# Mutating a minibinder against a DUF4326 domain

The site on this DUF4326 domain-containing protein poses a problem of mixed chemistry. Its helices present charged side chains among hydrophobic ones, and a neighboring loop offers a leucine between two prolines. A binder must cover the nonpolar surface without stranding charges that would otherwise be solvated by water.

Target sequence: MCYVVNKYKTEFDVDIQRGTIWGNPHKDGTRTENIERFKNHLKDEIRRGNITREMLLSLHGKRLGCTCSPLPCHGDIIAVLVNKLAGTHTELDI

Starting binder, 86 residues: SLDDVALMYAQFKKSKARIKTYKNMAKKKGSKRMLRLAKRLKRLRNRIKRVIKEKGLSPMEALAKYPEFSEEFWKLIDLLDAEAAQ

In silico complex, binder last:
């Protein structure tokens, strides 16, 4: 399983904060708004080829480091996609 | 959608820790309103658990069948965050 951890409390494998390819560029809305905007951002990055199936599968079994946990964040969307992709032979939903 | 249901299941799995985080923030601020909102989130969690048990559903099935759980969850998150910002 891929899942989010608080990078200050737990060992992590991949940093997903702003400044990384996994980062959420949206910070000016509410938490819910920024998470929703990240869904569209992630879809766009996949369509553009900036985030590939291989990159997403590379996160399988990894702990995603973020400062947000246990509060909801964009990392939850990444983890859902990775776990879905690893669990099925399915095209990415764009 | 199925992606939205899976996202909500991720929230449900984390909900105990999340409730504790919001309760701690409420105590630090001295906000009675924020504490009441955190308790509403706890009651939502308990209601989801009860539906799963009573209907014999998996967590994913329950969250798909009762979309009002997700709707209330995200409303409570926004209210809690707004209260924390005051």
């Amino acid at each position: 399983m891929c899942y989010v951890v608080n990078k200050y409390k737990t060992e992590f494998d991949v940093d997903i904060q702003r400044g990384t390819i996994w980062g959420n560029p949206h910070k000016d809305g509410t938490r819910t708004e920024n998470i929703e905007r990240f869904k569209n951002h992630l879809k766009d990055e996949i369509r553009r080829g900036n985030i590939t199936r291989e990159m997403l599968l590379s996160l399988h079994g990894k702990r995603l480091g973020c400062t947000c946990s246990p509060l909801p964040c964009h990392g939850d969307i990444i983890a859902v996609l990775v776990n879905k992709l690893a669990g099925t032979h399915t095209e990415l939903d764009i | 959608s199925l992606d939205d249901v899976a996202l909500m299941y991720a929230q449900f799995k984390k909900s105990k820790a999340r409730i504790k985080t919001y309760k701690n923030m409420a105590k630090k601020k001295g906000s009675k309103r924020m504490l009441r909102l955190a308790k509403r989130l706890k009651r939502l969690r308990n209601r989801i658990k009860r539906v799963i048990k009573e209907k014999g559903l998996s967590p994913m099935e329950a969250l798909a069948k009762y979309p009002e759980f997700s709707e209330e969850f995200w409303k409570l998150i926004d209210l809690l965050d707004a209260e924390a910002a005051q």

The binder's helix 1 runs past the target's K84, K39, V80, I77 and D76 to the P70–L71–P72 loop. Its helix 4 meets the target's R31, T32, I35 and P72. Every structure is computed rather than measured, and every effect on binding reflects how a prediction model judges the interface.

Each design mutates the running best, initially the starting binder. Mutated positions always belong to the binder.

## Design 1: D81N

D81, on helix 4, forms a salt bridge with the target's R31. Replacing it with asparagine is computed to be unfavorable, and the mutation is dropped. The model cannot place this binder reliably, so its contacts are unknown. Asparagine has aspartate's shape without its charge, suggesting that the charge helps at this reach.

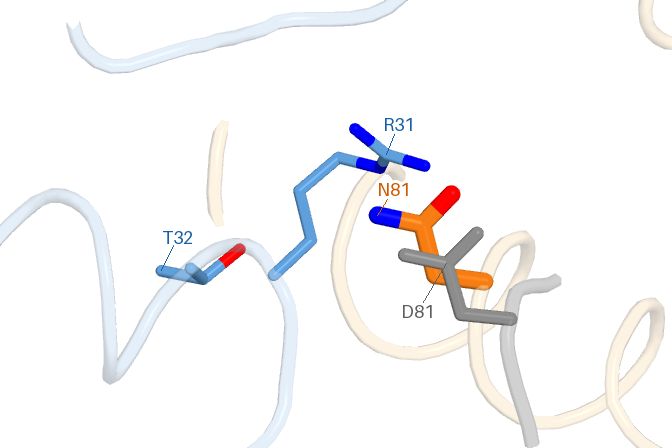
D81N near the target's R31 and T32, with the old side chain gray, the new one orange and target residues blue. Each close-up shows one of several predicted models, with close polar atoms joined by dashes; the discussion ignores those that don't recur across predictions.

## Design 2: D3E

D3, near the start of helix 1, pairs with the target's K84. Lengthening it to glutamate is computed to be unfavorable, and D3 stays. Again, no trustworthy arrangement emerges. Since the charge is preserved, side-chain length may matter here.

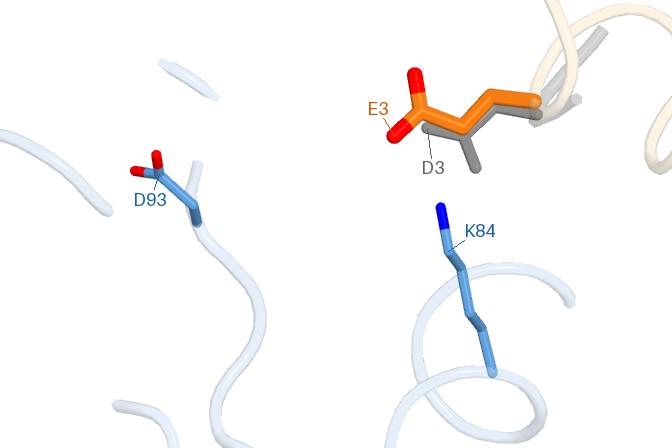
D3E beside the target's K84 and D93.

## Design 3: D3R and D78L

These mutations replace D3, which pairs with the target's K84, and helix 4's D78, which hydrogen-bonds to the target's T32. The pair is computed to be strongly unfavorable and is discarded. The binder's placement is uncertain. Arginine could repel K84, and leucine's side chain cannot hydrogen-bond, but the two effects cannot be separated.

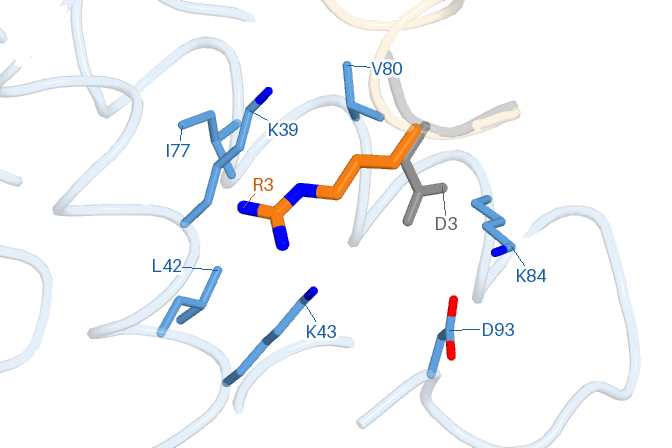
D3R laid onto the earlier design's pose, with target residues including K39, K43 and K84.

## Design 4: A10L

A10 sits on helix 1 and makes no consistent contact with the target. Leucine here is computed to be strongly favorable, and this design becomes the running best.

L10 packs against the target's D76 and V80, probably filling space that alanine cannot reach. Even a charged residue such as D76 has carbon atoms to pack against. The gain comes despite the binder's A6 easing off V80 and its I77 easing off P72.

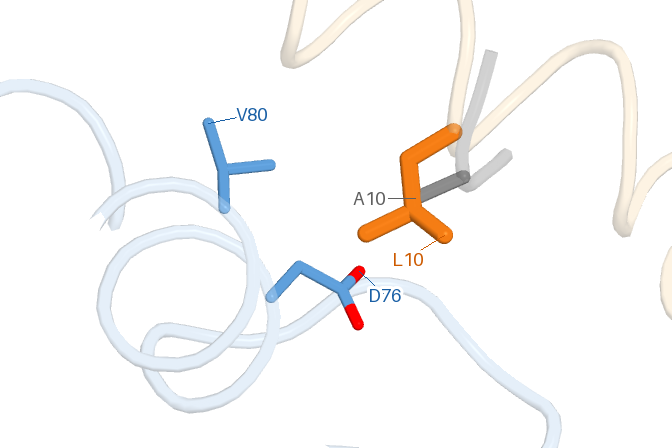
A10L beside the target's D76 and V80.

## Design 5: L63F

L63 lies on helix 3, with no lasting target contact. The change to phenylalanine is computed to be unfavorable and is not kept. F63 does not engage the target either, though the binder's Q11 stops packing on the target's P72. The contacts offer no direct explanation.

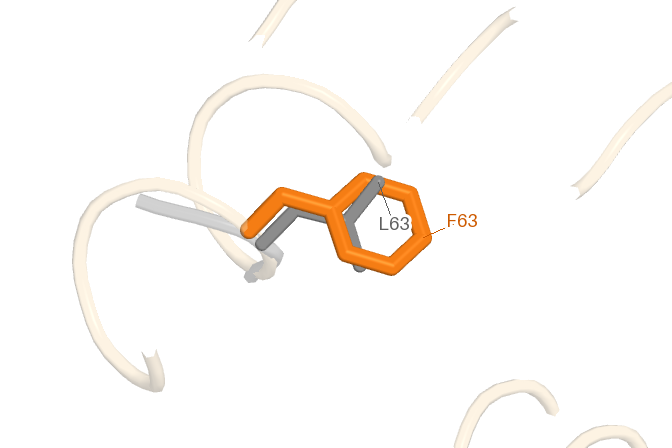
L63F, with no target residue close enough to be drawn.

## Design 6: A6V and K13E

On helix 1, A6 grazes the target's V80 and K13 grazes its M1. Together, valine and glutamate are computed to be strongly unfavorable, so neither is retained. The model finds no dependable binding position. Valine is a poorer helix former than alanine, and K13E reverses a charge, so either could contribute.

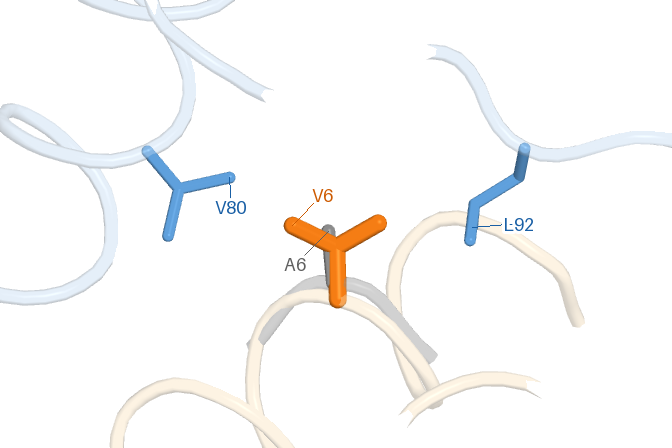
A6V near the target's V80 and L92.

## Design 7: E71K

E71, on helix 4, has no steady partner on the target. Reversing its charge is computed to be neutral, leaving the running best unchanged. The lysine also stays clear of the target, which probably explains the tolerance.

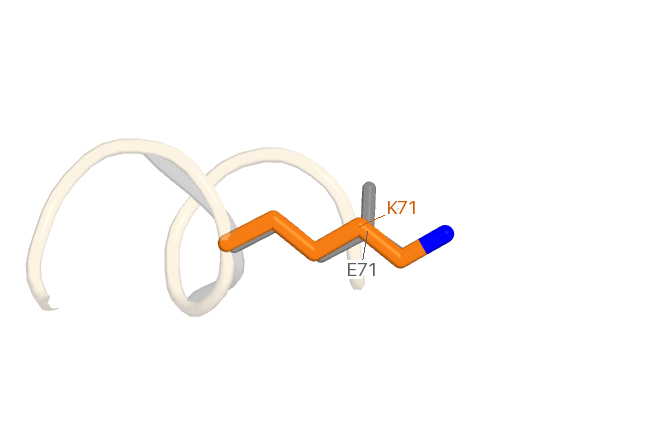
E71K, with no target residue near enough to show.

## Design 8: D81N with L10 present

D81 still forms its salt bridge with the target's R31 in the running best. Here too, asparagine is computed to be unfavorable and is set aside.

This time the contacts can be read: N81 rests against R31 without the salt bridge. The binder's I77 regains packing on P72, while its R18 and T21 lose packing on L71. Simple contact with R31 seems a poor substitute for a polar bond.

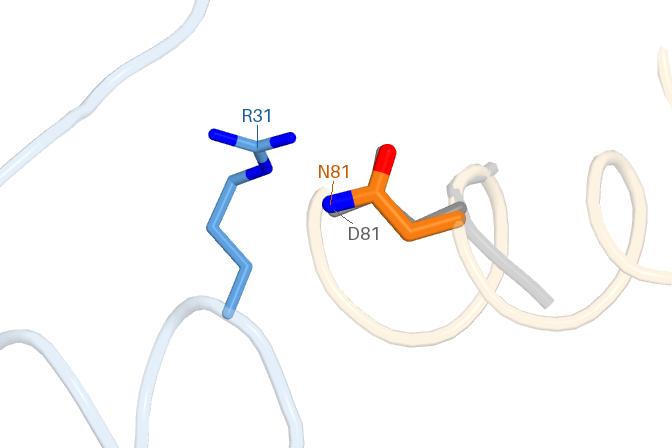
D81N beside the target's R31.

## Design 9: L7A and F73H

L7, on helix 1, packs against the target's D76 and I77, while F73, on helix 4, brushes its P72. The double mutation is computed to be strongly unfavorable and is not carried forward.

A7 only skims the target's I77 and V80, and H73 makes no stable contact. The binder's R18 loses a salt bridge to D76, and both R18 and T21 lose packing on P70. New packing by the binder's A17 on P70 and I77 on P72 does not compensate. Reduced hydrophobic coverage is a plausible cause, though neither mutation is isolated.

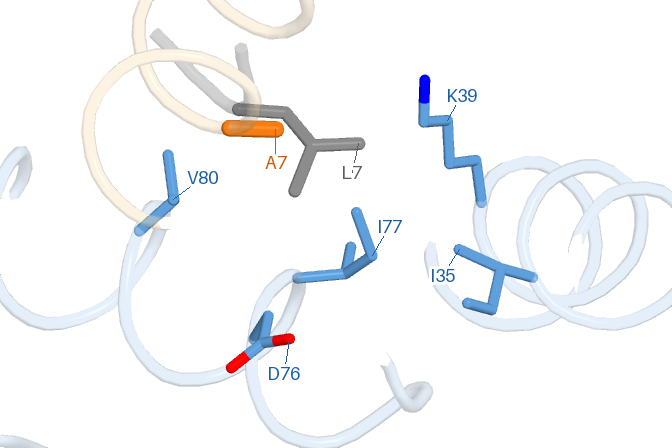
L7A among target residues including D76, I77 and V80.

## Design 10: D3R and W74F

D3 pairs with the target's K84, and W74, on helix 4, spans its T32, I35 and P72. Changing both is computed to be strongly unfavorable, and the running best stands.

R3 finds no regular partner, and the smaller F74 reaches only T32. The binder's first residues make new contacts with I35, E36 and K39, but its D4 loses a salt bridge to K39, Q11 loses packing on P72, and T21 leaves P70. Lost charge pairing and a smaller ring could both be responsible.

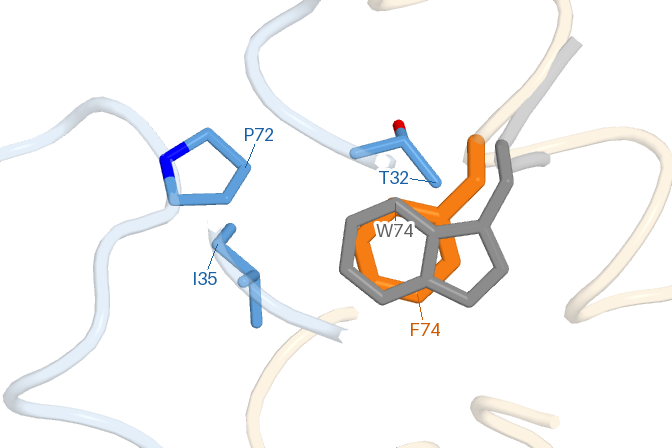
W74F beside the target's T32, I35 and P72.

## Design 11: R18I and I77V

R18, on helix 1, packs along the target's P70, L71 and P72, hydrogen-bonds to the P70 backbone and forms a salt bridge with D76. The binder's I77, on helix 4, lightly touches R31, T32 and P72. This combination is computed to be strongly favorable, and both mutations join A10L in the running best.

I18 packs on L71 and P72, while V77 just grazes R31. The binder's K14 now hydrogen-bonds to the P70 backbone and, along with A17, packs on that proline. Meanwhile T21 leaves P70, and D78 loses a hydrogen bond to T30.

Isoleucine plausibly suits the nonpolar loop while K14 covers arginine's polar duties, showing how a neighbor can inherit a lost bond. Still, the credit belongs to the two mutations together.

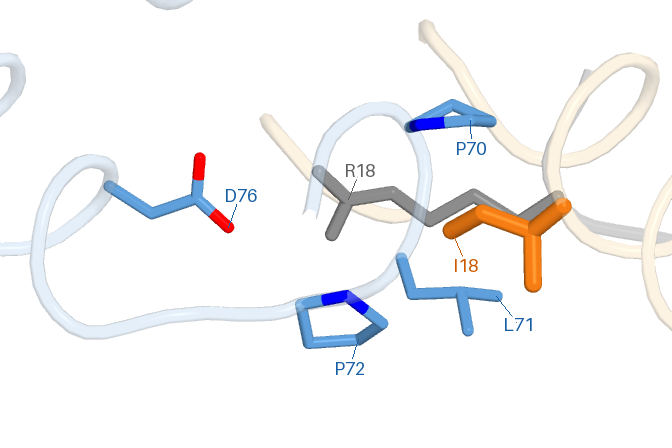
R18I beside the target's P70, L71, P72 and D76.

## Design 12: M25K and L63F

Neither M25, on helix 1, nor L63, on helix 3, consistently touches the target. Their joint replacement is computed to be neutral and is not adopted. K25 barely reaches the target's L71, and F63 remains out of contact. L63F alone was unfavorable earlier, and the contacts do not explain the difference.

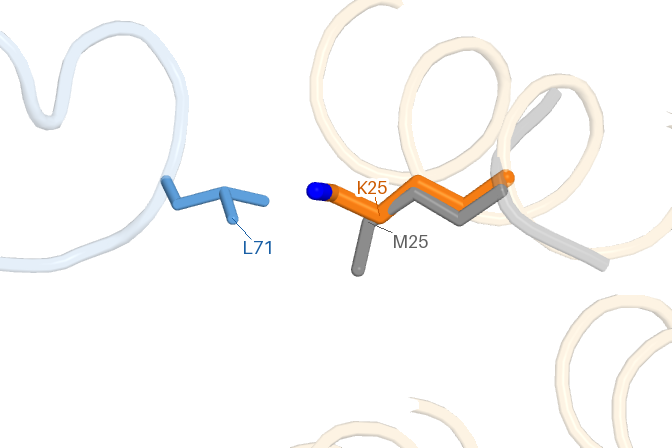
M25K near the target's L71.

## Design 13: D81Q

Glutamine now replaces D81, the salt-bridge partner of the target's R31. The effect is computed to be neutral, so D81 remains.

Q81 both hydrogen-bonds to R31 and packs against it. The binder's V77 gains packing on R31 and P72, and D78 recovers its bond to T30. Glutamine's extra length may allow a bond that asparagine misses, although the two are tested in different backgrounds. A negative charge appears dispensable here if a polar bond survives.

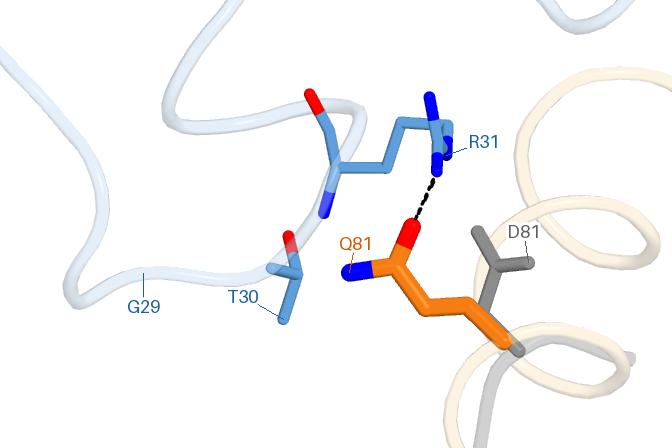
D81Q beside the target's G29, T30 and R31.

## Design 14: L10F and Q11F

In the running best, L10 packs on the target's D76, while its neighbor Q11 hydrogen-bonds to D76 and packs on P72. Two phenylalanines here are computed to be strongly unfavorable and are discarded.

The binder shifts on the target. F10 now meets M1, A79 and V80, while F11 lies against P72 and D76 without the hydrogen bond. The rings may be too bulky, or covering D76 while removing a polar partner may be costly.

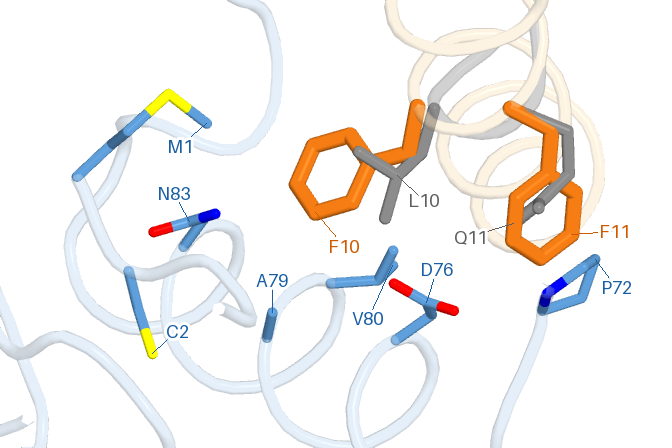
L10F and Q11F among target residues including M1, P72, D76, A79 and V80.

## Design 15: K14Y and Y22D

On helix 1, K14 forms a salt bridge with the target's D76, packs on P70 and hydrogen-bonds to its backbone. Y22 packs on the target's L71. Mutating both is computed to be strongly unfavorable, and neither change is kept.

The modelled placement is too uncertain to interpret. Tyrosine cannot supply lysine's charge, and aspartate is a poor partner for leucine, so either could be at fault.

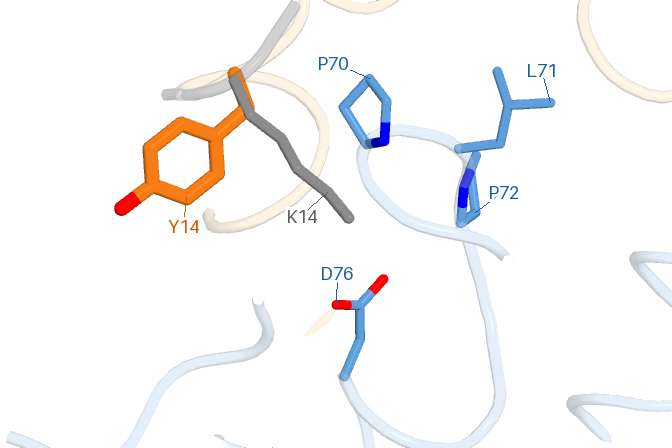
K14Y laid onto the earlier design's pose, near the target's P70, L71, P72 and D76.

## Design 16: F73Y

F73, on helix 4, now packs on the target's P72. Adding a hydroxyl to its ring is computed to be neutral, and F73 stays. Y73 touches P72 only lightly, while the binder's I18 trades packing on P72 for P70. These small adjustments may offset one another.

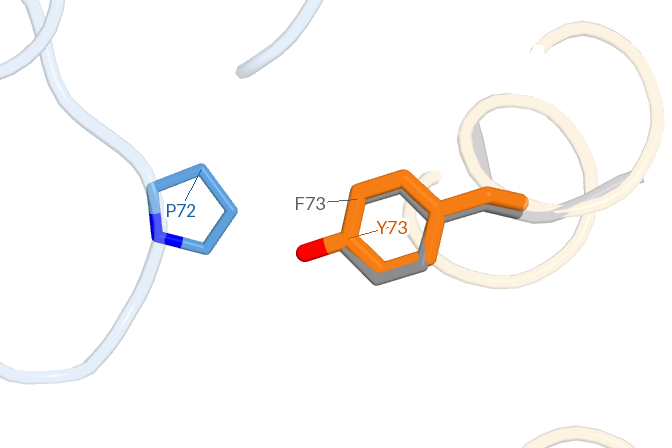
F73Y beside the target's P72.

## The final design

The overall best is design 11, carrying A10L, R18I and I77V. It is computed to be far more favorable than the starting binder, and its interface is predicted with confidence.

Final sequence: SLDDVALMYLQFKKSKAIIKTYKNMAKKKGSKRMLRLAKRLKRLRNRIKRVIKEKGLSPMEALAKYPEFSEEFWKLVDLLDAEAAQ

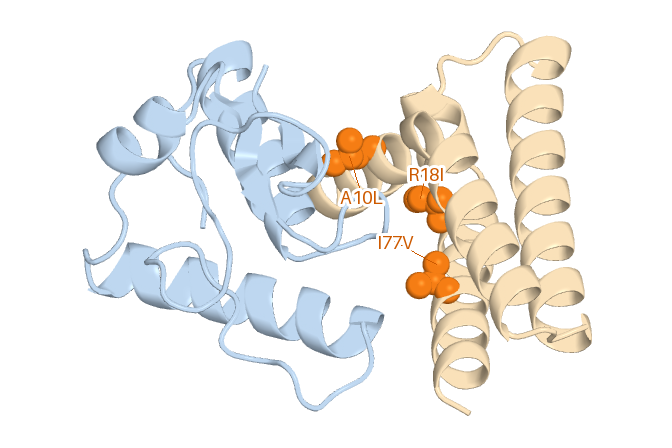
The whole final complex, with the target pale blue, the binder pale orange and side chains that differ from the start as orange spheres.

## What this target wants from a binder

The predictions favor moderately sized hydrophobic side chains along helix 1. The binder's L7 covers the target's D76 and I77, and L10, the clearest single gain, also packs on D76. The target's P70–L71–P72 loop takes nonpolar packing from A17, I18, T21 and Y22, with I18 supported only in combination with V77. On helix 4, W74 spans T32, I35 and P72, and position 73 accepts phenylalanine or tyrosine.

The favored designs also preserve polar partners. The binder's Q11 and K14 bond to the target's D76, and K14 also reaches the P70 backbone. D3 and D4 pair with the target's K84 and K39, D78 bonds to T32, and either aspartate or glutamine at position 81 engages R31.

The predictions argue against glutamate at binder position 3 and asparagine at 81. With less certainty about individual causes, since these come from paired mutations, they also discourage arginine at 3, shrinking L7 or W74, crowding positions 10 and 11 with rings, and giving up K14, Y22 or D78. Changes away from the interface bring no predicted gain.